Scientist: The target is a single-stranded DNA-binding protein from the Terrabacteria group.

Target sequence: MSVNRVVLVGRLTRDPEMRYTPSGVPVTQFGLAVNRFTRNEQGDYDVDFFNIVVWRKTAEFVSQYAKKGRLIAVDGRLQTRSWIDQTSGQKRSVVEIVGENVQLLDRRPDEADVQGAEPAEVPVSVVSTEAMADLPPTHEDVDPYEEDPFAEE

Starting nanobody, numbered sequentially: QVQLVESGGGLVQAGGSLRLSCAASGRTFKIKTMGWFRQAQGKEREFVATIFVEDGDTYYTNSVKGRFTISRDDATNTVYLQMNSLKPEDTAIYYCAASVLLDPEMPDYENTTIYWGQGTQVTVSS

Here is the predicted structure of the unmutated complex.
């Protein structure tokens, strides 16, 4: 018996997009901006960015209802994913946050929330639109979900 | 090992209906999902519909929602795709697929083996 739980509250960094694995399972990945309690030298709060993966009905829910800037709670677990890098032949692994439950925490926004989906609680000087869009693709390297890492099996 | 045999393809007029069948044989107790993919000439294979064996949940690509229905007969390990209101854009080779978890103690949807049928042609004339 073991414990593996992650709980995060934060705002989506972009509109999530759902896709299907090669076995036909819905999956949605999205970024979550979470403010720290510490301030930087300019008085703005530092922000952590996390990549979240959700599956099946949760993937559909997130892709349909969670838009850039929405405040959500994610309840899930950590999971390692490993593969062999085809170029180097070396084993690679990443730690993923797998969301099991997602709750929308802000009120159903009118049109203003869609237009003003800037992270109001995120310091402007630390998190610009370009900084949020600058989520590091190297943490996500080429995502094997899109490339069907097991199709050739 | 799992073997899949599709049937039910053919030529049909736009607006018509067709029912595809896929019978699974072999070590079918390991199957977690069954579904349908299609490949039109000159295009990549795309997801159409899937059904989860354990709970019967279904998922469809957006272009077929409301027109196609996937179902499964547990007793015969056969999955069906009922295709209604067919459009010329639905013309493709339809492949049955079944997925099996590589490690049942760690149910990770990425950690699966996929078995494919040989495909059945569906042609929708305008």
């Amino acid at each position: 018996m073991s414990v593996n739980r992650v709980v995060l509250v934060g705002r989506l960094t972009r509109d999530p997009e759902m896709r299907y694995t090669p076995s036909g399972v819905p999956v949605t990945q999205f970024g979550l901006a979470v403010n720290r309690f510490t301030r930087n030298e300019q008085g703005d709060y530092d922000v952590d960015f996390f990549n979240i993966v959700v599956w099946r009905k949760t993937a559909e829910f997130v892709s349909q209802y969670a838009k850039k800037g929405r405040l959500i709670a994610v309840d899930g677990r950590l999971q390692t994913r490993s593969w062999i890098d085809q170029t180097s032949g070396q084993k690679r692994s990443v730690v993923e946050i797998v969301g099991e439950n997602v709750q929308l925490l802000d009120r159903r926004p009118d049109e203003a929330d869609v237009q003003g989906a800037e992270p109001a609680e995120v310091p402007v000087s630390v998190v610009s639109t370009e900084a949020m869009a600058d989520l590091p693709p190297t943490h996500e390297d080429v995502d094997p979900y899109e490339e069907d890492p097991f199709a050739e099996e | 090992q799992v073997q899949l045999v599709e049937s039910g393809g053919g030529l049909v007029q736009a607006g018509g209906s067709l029912r595809l069948s896929c019978a699974a044989s072999g070590r079918t107790f390991k199957i977690k999902t069954m579904g349908w993919f299609r490949q039109a000439q000159g295009k990549e294979r795309e997801f159409v519909a899937t059904i989860f064996v354990e709970d019967g949940d279904t998922y469809y690509t957006n272009s077929v929602k409301g027109r196609f229905t996937i179902s499964r007969d547990d007793a015969t390990n056969t999955v069906y795709l009922q295709m209604n209101s067919l459009k010329p854009e639905d013309t493709a080779i339809y492949y049955c697929a079944a997925s099996v978890l590589l490690d049942p103690e760690m149910p990770d949807y990425e950690n699966t083996t996929i078995y494919w049928g040989q495909g059945t042609q569906v042609t929708v004339s305008s």

Colleague: All the structures and binding effects here are computed predictions, not laboratory measurements.

Scientist: The first mutant changes the binder's Tyr59 to Ser. In CDR2, the tyrosine lies against the target's Pro26, Arg56, Lys57 and Glu60. What happens?

Colleague: It comes out far behind the starting design in the prediction. The model cannot place it with confidence, probably because serine is too small to cover that surface.

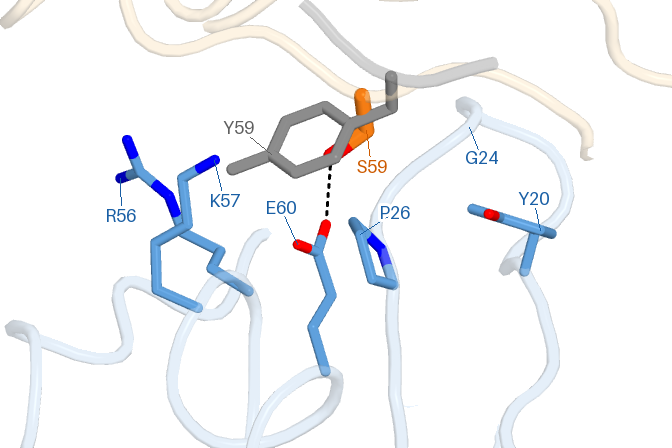
Tyr59 to Ser, with the old side chain gray, the new one orange and target residues blue, including Pro26, Arg56, Lys57 and Glu60. These views use one predicted model apiece and draw its polar contacts as dashes; some don't hold up in repeat predictions, and the text doesn't count them.

Scientist: And Tyr59 to Asp, putting a negative charge by the target's Arg56 and Lys57?

Colleague: That is a large predicted loss, with no reliable pose. Whatever attraction aspartate offers apparently cannot replace the ring's packing, and the target's Glu60 could repel it.

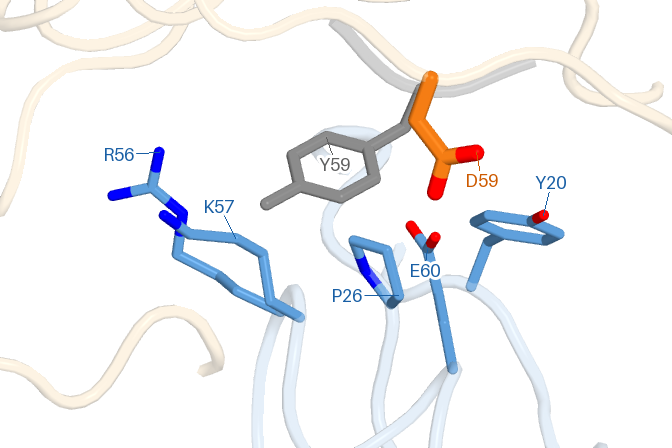
Tyr59 to Asp, near the target's Pro26, Arg56, Lys57 and Glu60.

Scientist: What about Pro107 to Asn in the binder's CDR3? The proline has no consistent contact with the target.

Colleague: The mutant comes out ahead in the prediction and becomes the running best. Asparagine makes no lasting contact either, so the contacts don't explain it. Removing proline's backbone constraint may let the loop settle differently.

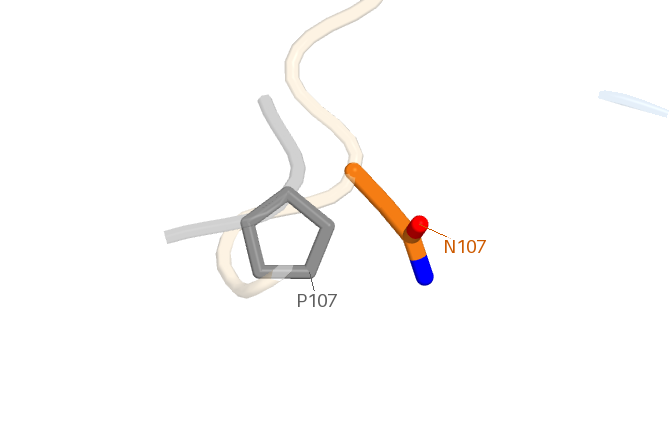
Pro107 to Asn, with no target residue close enough to be drawn.

Scientist: With Asn107 in place, take the binder's Ile114 to Val. This CDR3 isoleucine rests on Pro22 and Ser23 in a target loop.

Colleague: Predicted binding is about unchanged, so the running best keeps isoleucine. Valine, one carbon smaller, holds Ser23 but loses Pro22, which seems to cost little in this design.

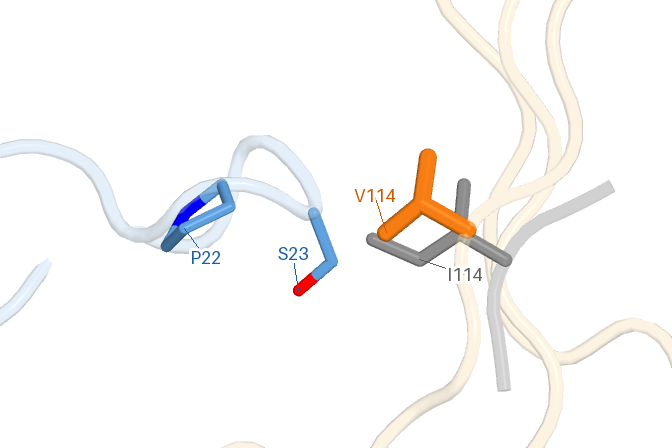
Ile114 to Val, beside the target's Pro22 and Ser23.

Scientist: The binder's Phe52, in CDR2, presses against the target's Val25 and Arg56. How does Phe52 to Trp fare?

Colleague: It is expected to be a much weaker binder, and no dependable pose emerges. Tryptophan is still aromatic, but its larger ring system may not fit where phenylalanine does.

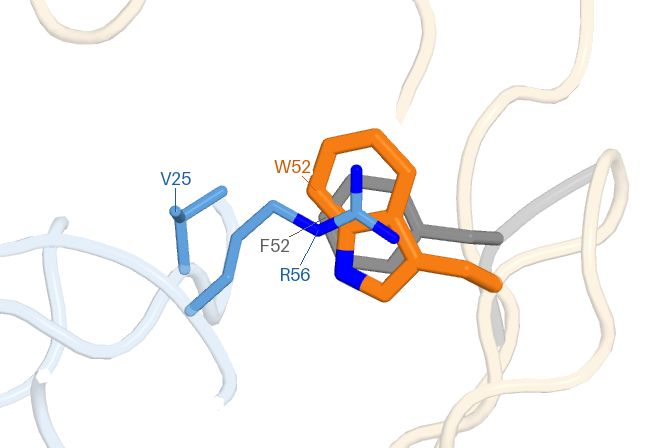
Phe52 to Trp, beside the target's Val25 and Arg56.

Scientist: Also in CDR2, the binder's Thr50 sits against the target's Gly24. What does Thr50 to Arg do?

Colleague: By the model, the mutant is far less likely to bind, and its placement is uncertain. Glycine has no side chain, so the binder can approach the target's backbone closely there. A long, charged arginine probably obstructs that approach.

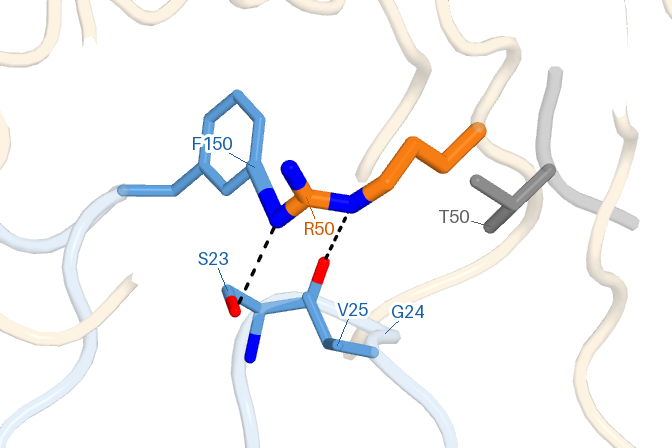
Thr50 to Arg, with the target's Ser23, Gly24, Val25 and Phe150.

Scientist: Now Tyr109 to Ser, in the binder's CDR3. The tyrosine contacts the target's Val25, Trp55 and Arg56.

Colleague: The prediction puts it far behind, without a trustworthy pose. Serine retains a hydroxyl, but presumably lacks the reach and flat surface to span that largely hydrophobic patch.

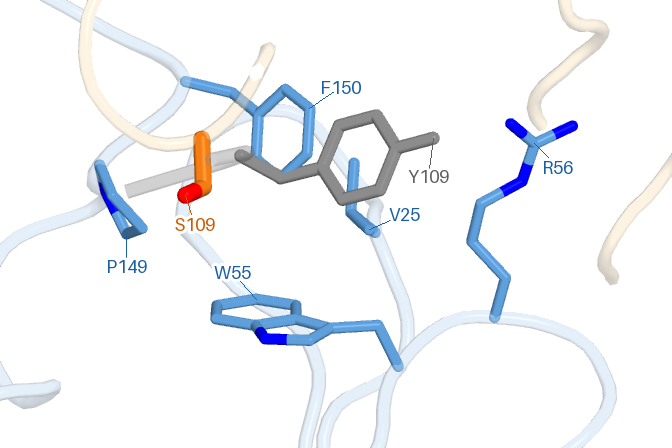
Tyr109 to Ser, near the target's Val25, Trp55 and Arg56.

Scientist: How about the binder's Tyr59 to Ile? In the running best, the tyrosine covers the target's Pro26, Arg56, Lys57 and Glu60 and hydrogen-bonds to Arg56.

Colleague: A large predicted loss follows, and the model finds no convincing arrangement. Taken with serine and aspartate, this suggests that hydrophobicity alone is not enough. The site seems to need tyrosine's broad ring, perhaps also its hydroxyl.

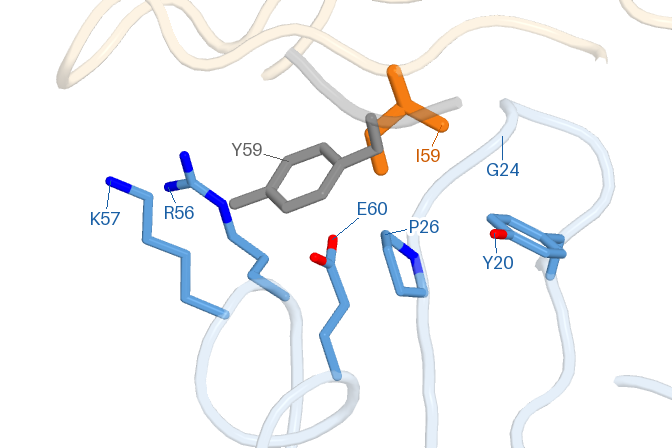
Tyr59 to Ile, near the target's Pro26, Arg56, Lys57 and Glu60.

Scientist: The binder's Asp55, in CDR2, forms a salt bridge with the target's Arg56. What comes of Asp55 to Arg?

Colleague: That mutant is expected to bind much more weakly, and it has no well-defined pose. The likely reason is that an attractive pair of charges becomes a repulsive one.

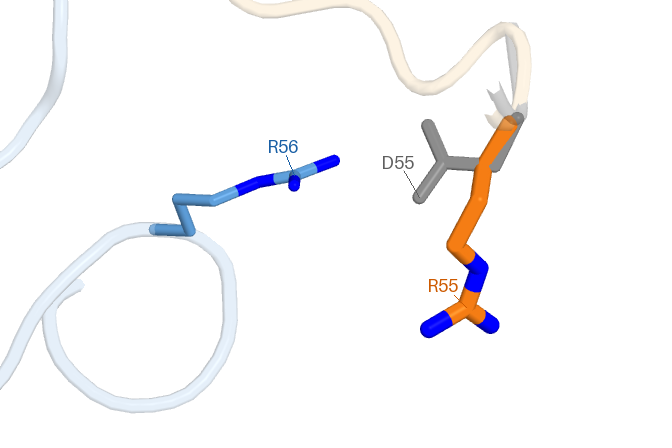
Asp55 to Arg, with the mutant laid onto the earlier design's pose beside the target's Arg56.

Scientist: And Asp108 to Glu in the binder's CDR3, where aspartate only grazes the target's Gln79?

Colleague: It comes out behind in the prediction. The pose shifts and Glu108 finds no stable contact. The binder's Asn107 now meets Gln79, while its Glu110 ends up near the target's Glu96. Those like charges may contribute to the loss.

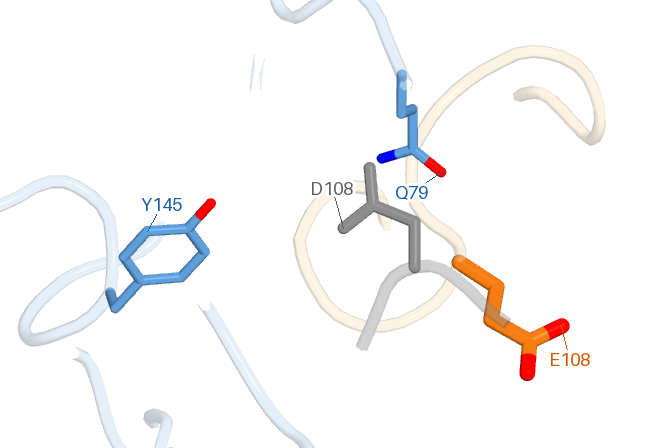
Asp108 to Glu, with the target's Gln79 and Tyr145.

Scientist: The binder's Asn111, also in CDR3, makes no regular contact with the target. What about Asn111 to Gly?

Colleague: By the model it is less likely to bind, and the pose becomes uncertain. No lost contact accounts for that, though glycine might make the loop too flexible.

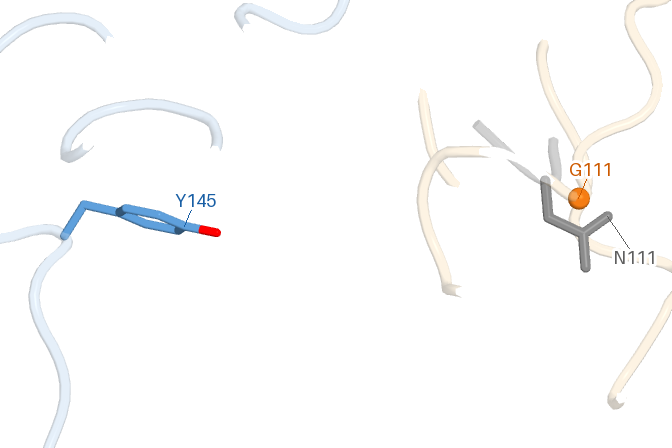
Asn111 to Gly, with the target's Tyr145.

Scientist: Consider Ser99 to Ala, at the base of the binder's CDR3. The serine just brushes the target's Ser23.

Colleague: This is a predicted gain, and Ala99 joins Asn107 in the running best. Alanine also only brushes Ser23, but the binder's Thr50 gains a hydrogen bond to that residue's backbone, and its Glu110 now touches the target's Thr21. Dropping the hydroxyl may let the target loop seat better.

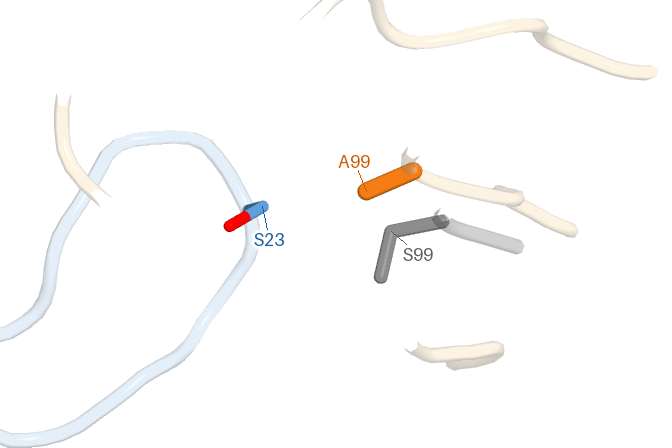
Ser99 to Ala, beside the target's Ser23.

Scientist: In that design, the binder's Glu110, in CDR3, forms a salt bridge with the target's Arg19 and lies against Thr21 and Trp55. What happens with Glu110 to Arg?

Colleague: It is expected to be a stronger binder and becomes the running best. Arg110 lies against the target's Trp55 and Tyr145 and forms a salt bridge with Glu96. Arginine's long chain and flat, charged tip suit aromatic and acidic neighbours. That apparently outweighs giving up Arg19, approaching the target's positive Arg81, and losing a salt bridge between Arg81 and the binder's Asp108.

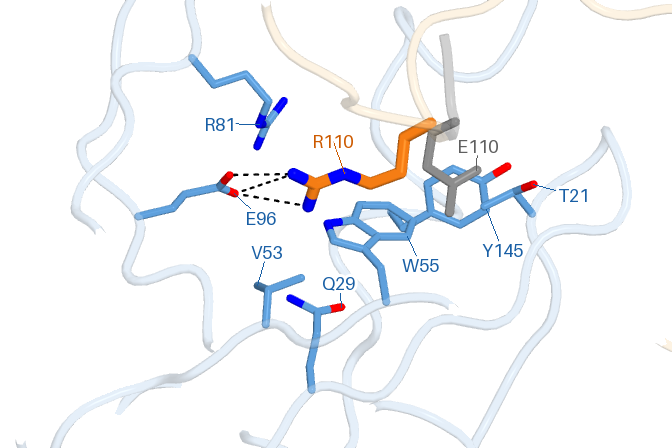
Glu110 to Arg, among target residues including Thr21, Trp55, Arg81, Glu96 and Tyr145.

Scientist: Then what about the binder's Arg110 to Gly, replacing the side chain that meets Trp55, Tyr145 and Glu96 and sits near Arg81?

Colleague: The mutant falls far behind in the prediction. Glycine hardly reaches either aromatic residue, and the salt bridge is gone. The binder's Thr50 and Tyr59 also lose hydrogen bonds to the target's backbone at Ser23 and Lys57. New hydrogen bonds from the binder's Asp108 to Gln79 and Tyr109 to Arg56 don't appear to compensate. A long side chain at 110 probably helps anchor the loop.

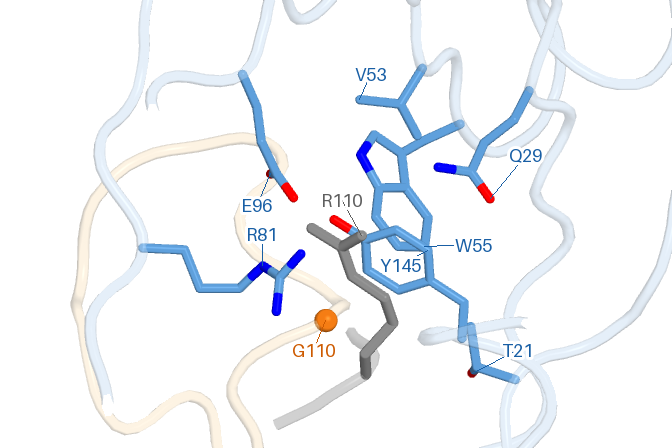
Arg110 to Gly, among target residues including Trp55, Arg81, Glu96 and Tyr145.

Scientist: How does the binder's Tyr109 to Gln do? The tyrosine still spans the target's Val25, Trp55 and Arg56.

Colleague: The predicted loss is large. Glutamine keeps only Trp55, and the binder's Thr50 loses its hydrogen bonds to the backbone of the target's Ser23 and Gly24. Since serine also fares poorly here, the aromatic ring is probably what holds this patch.

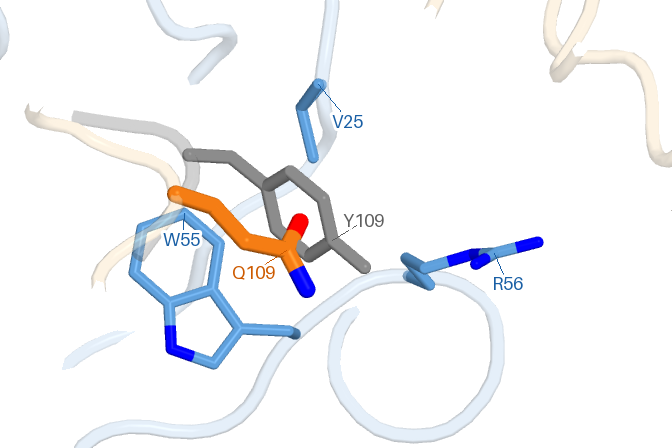
Tyr109 to Gln, with the old binder laid onto the new pose near the target's Val25, Trp55 and Arg56.

Scientist: And the binder's Ile114 to Val again, now with Ala99 and Arg110 present? Isoleucine still rests on the target's Pro22 and Ser23.

Colleague: This time it comes out behind in the prediction. Valine again keeps Ser23 and loses Pro22. The binder's Thr112 and the backbone of its Tyr109 pick up contacts with Ser23, but Thr50 loses its hydrogen bond to Ser23's backbone. That bond arrived with Ala99, which may be why a previously neutral substitution now has a cost.

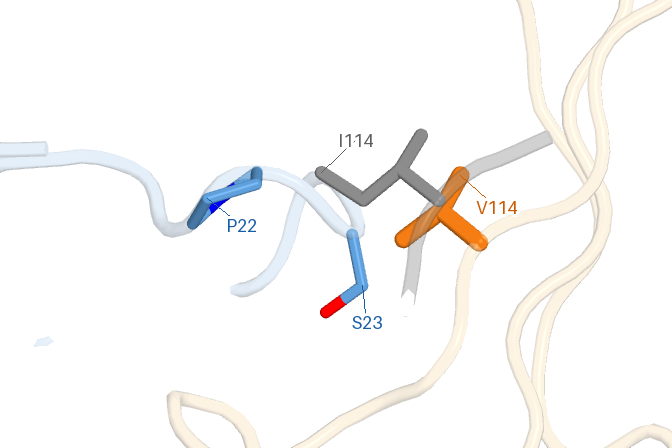
Ile114 to Val in the design carrying Ala99 and Arg110, beside the target's Pro22 and Ser23.

Scientist: Which design is best overall?

Colleague: The one combining Pro107 to Asn, Ser99 to Ala and Glu110 to Arg. It comes out far ahead of the start in the prediction, although the model is only moderately confident of the interface.

Final sequence: QVQLVESGGGLVQAGGSLRLSCAASGRTFKIKTMGWFRQAQGKEREFVATIFVEDGDTYYTNSVKGRFTISRDDATNTVYLQMNSLKPEDTAIYYCAAAVLLDPEMNDYRNTTIYWGQGTQVTVSS

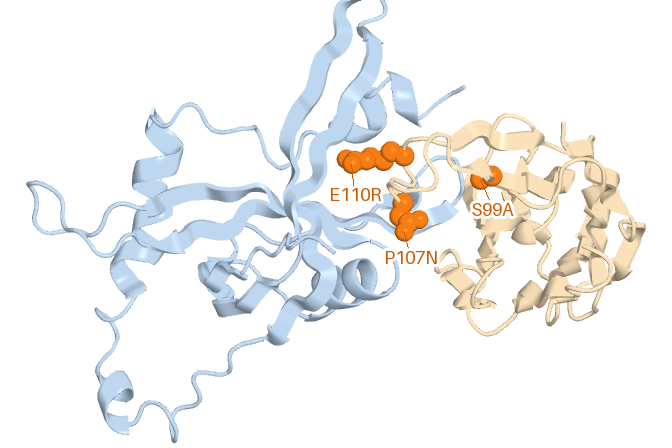
The whole final complex, with the target pale blue, the binder pale orange and the side chains that differ from the start as orange spheres.

Scientist: So what does this target want from a binder?

Colleague: The predictions favor aromatic rings of the right size around the target's Val25, Pro26, Trp55 and Arg56, supplied by the binder's Phe52, Tyr59 and Tyr109. They favor negative charge facing Arg56, from the binder's Asp55 and Asp57, and an arginine at 110 to reach Trp55, Tyr145 and Glu96.

Around the target's Pro22, Ser23 and Gly24, they favor a close fit: a compact threonine at binder position 50, alanine at 99 and isoleucine at 114. The framework's Phe37, Phe47 and Tyr60 also contact this stretch or nearby Tyr20, though no mutant tests them, or Asp57. In CDR3, asparagine is preferred to proline at 107.

The changes to avoid, by the model, are smaller, nonaromatic replacements for Tyr59 or Tyr109, extra bulk at 50 or 52, positive charge at 55, glutamate at 108 and glycine at 110 or 111.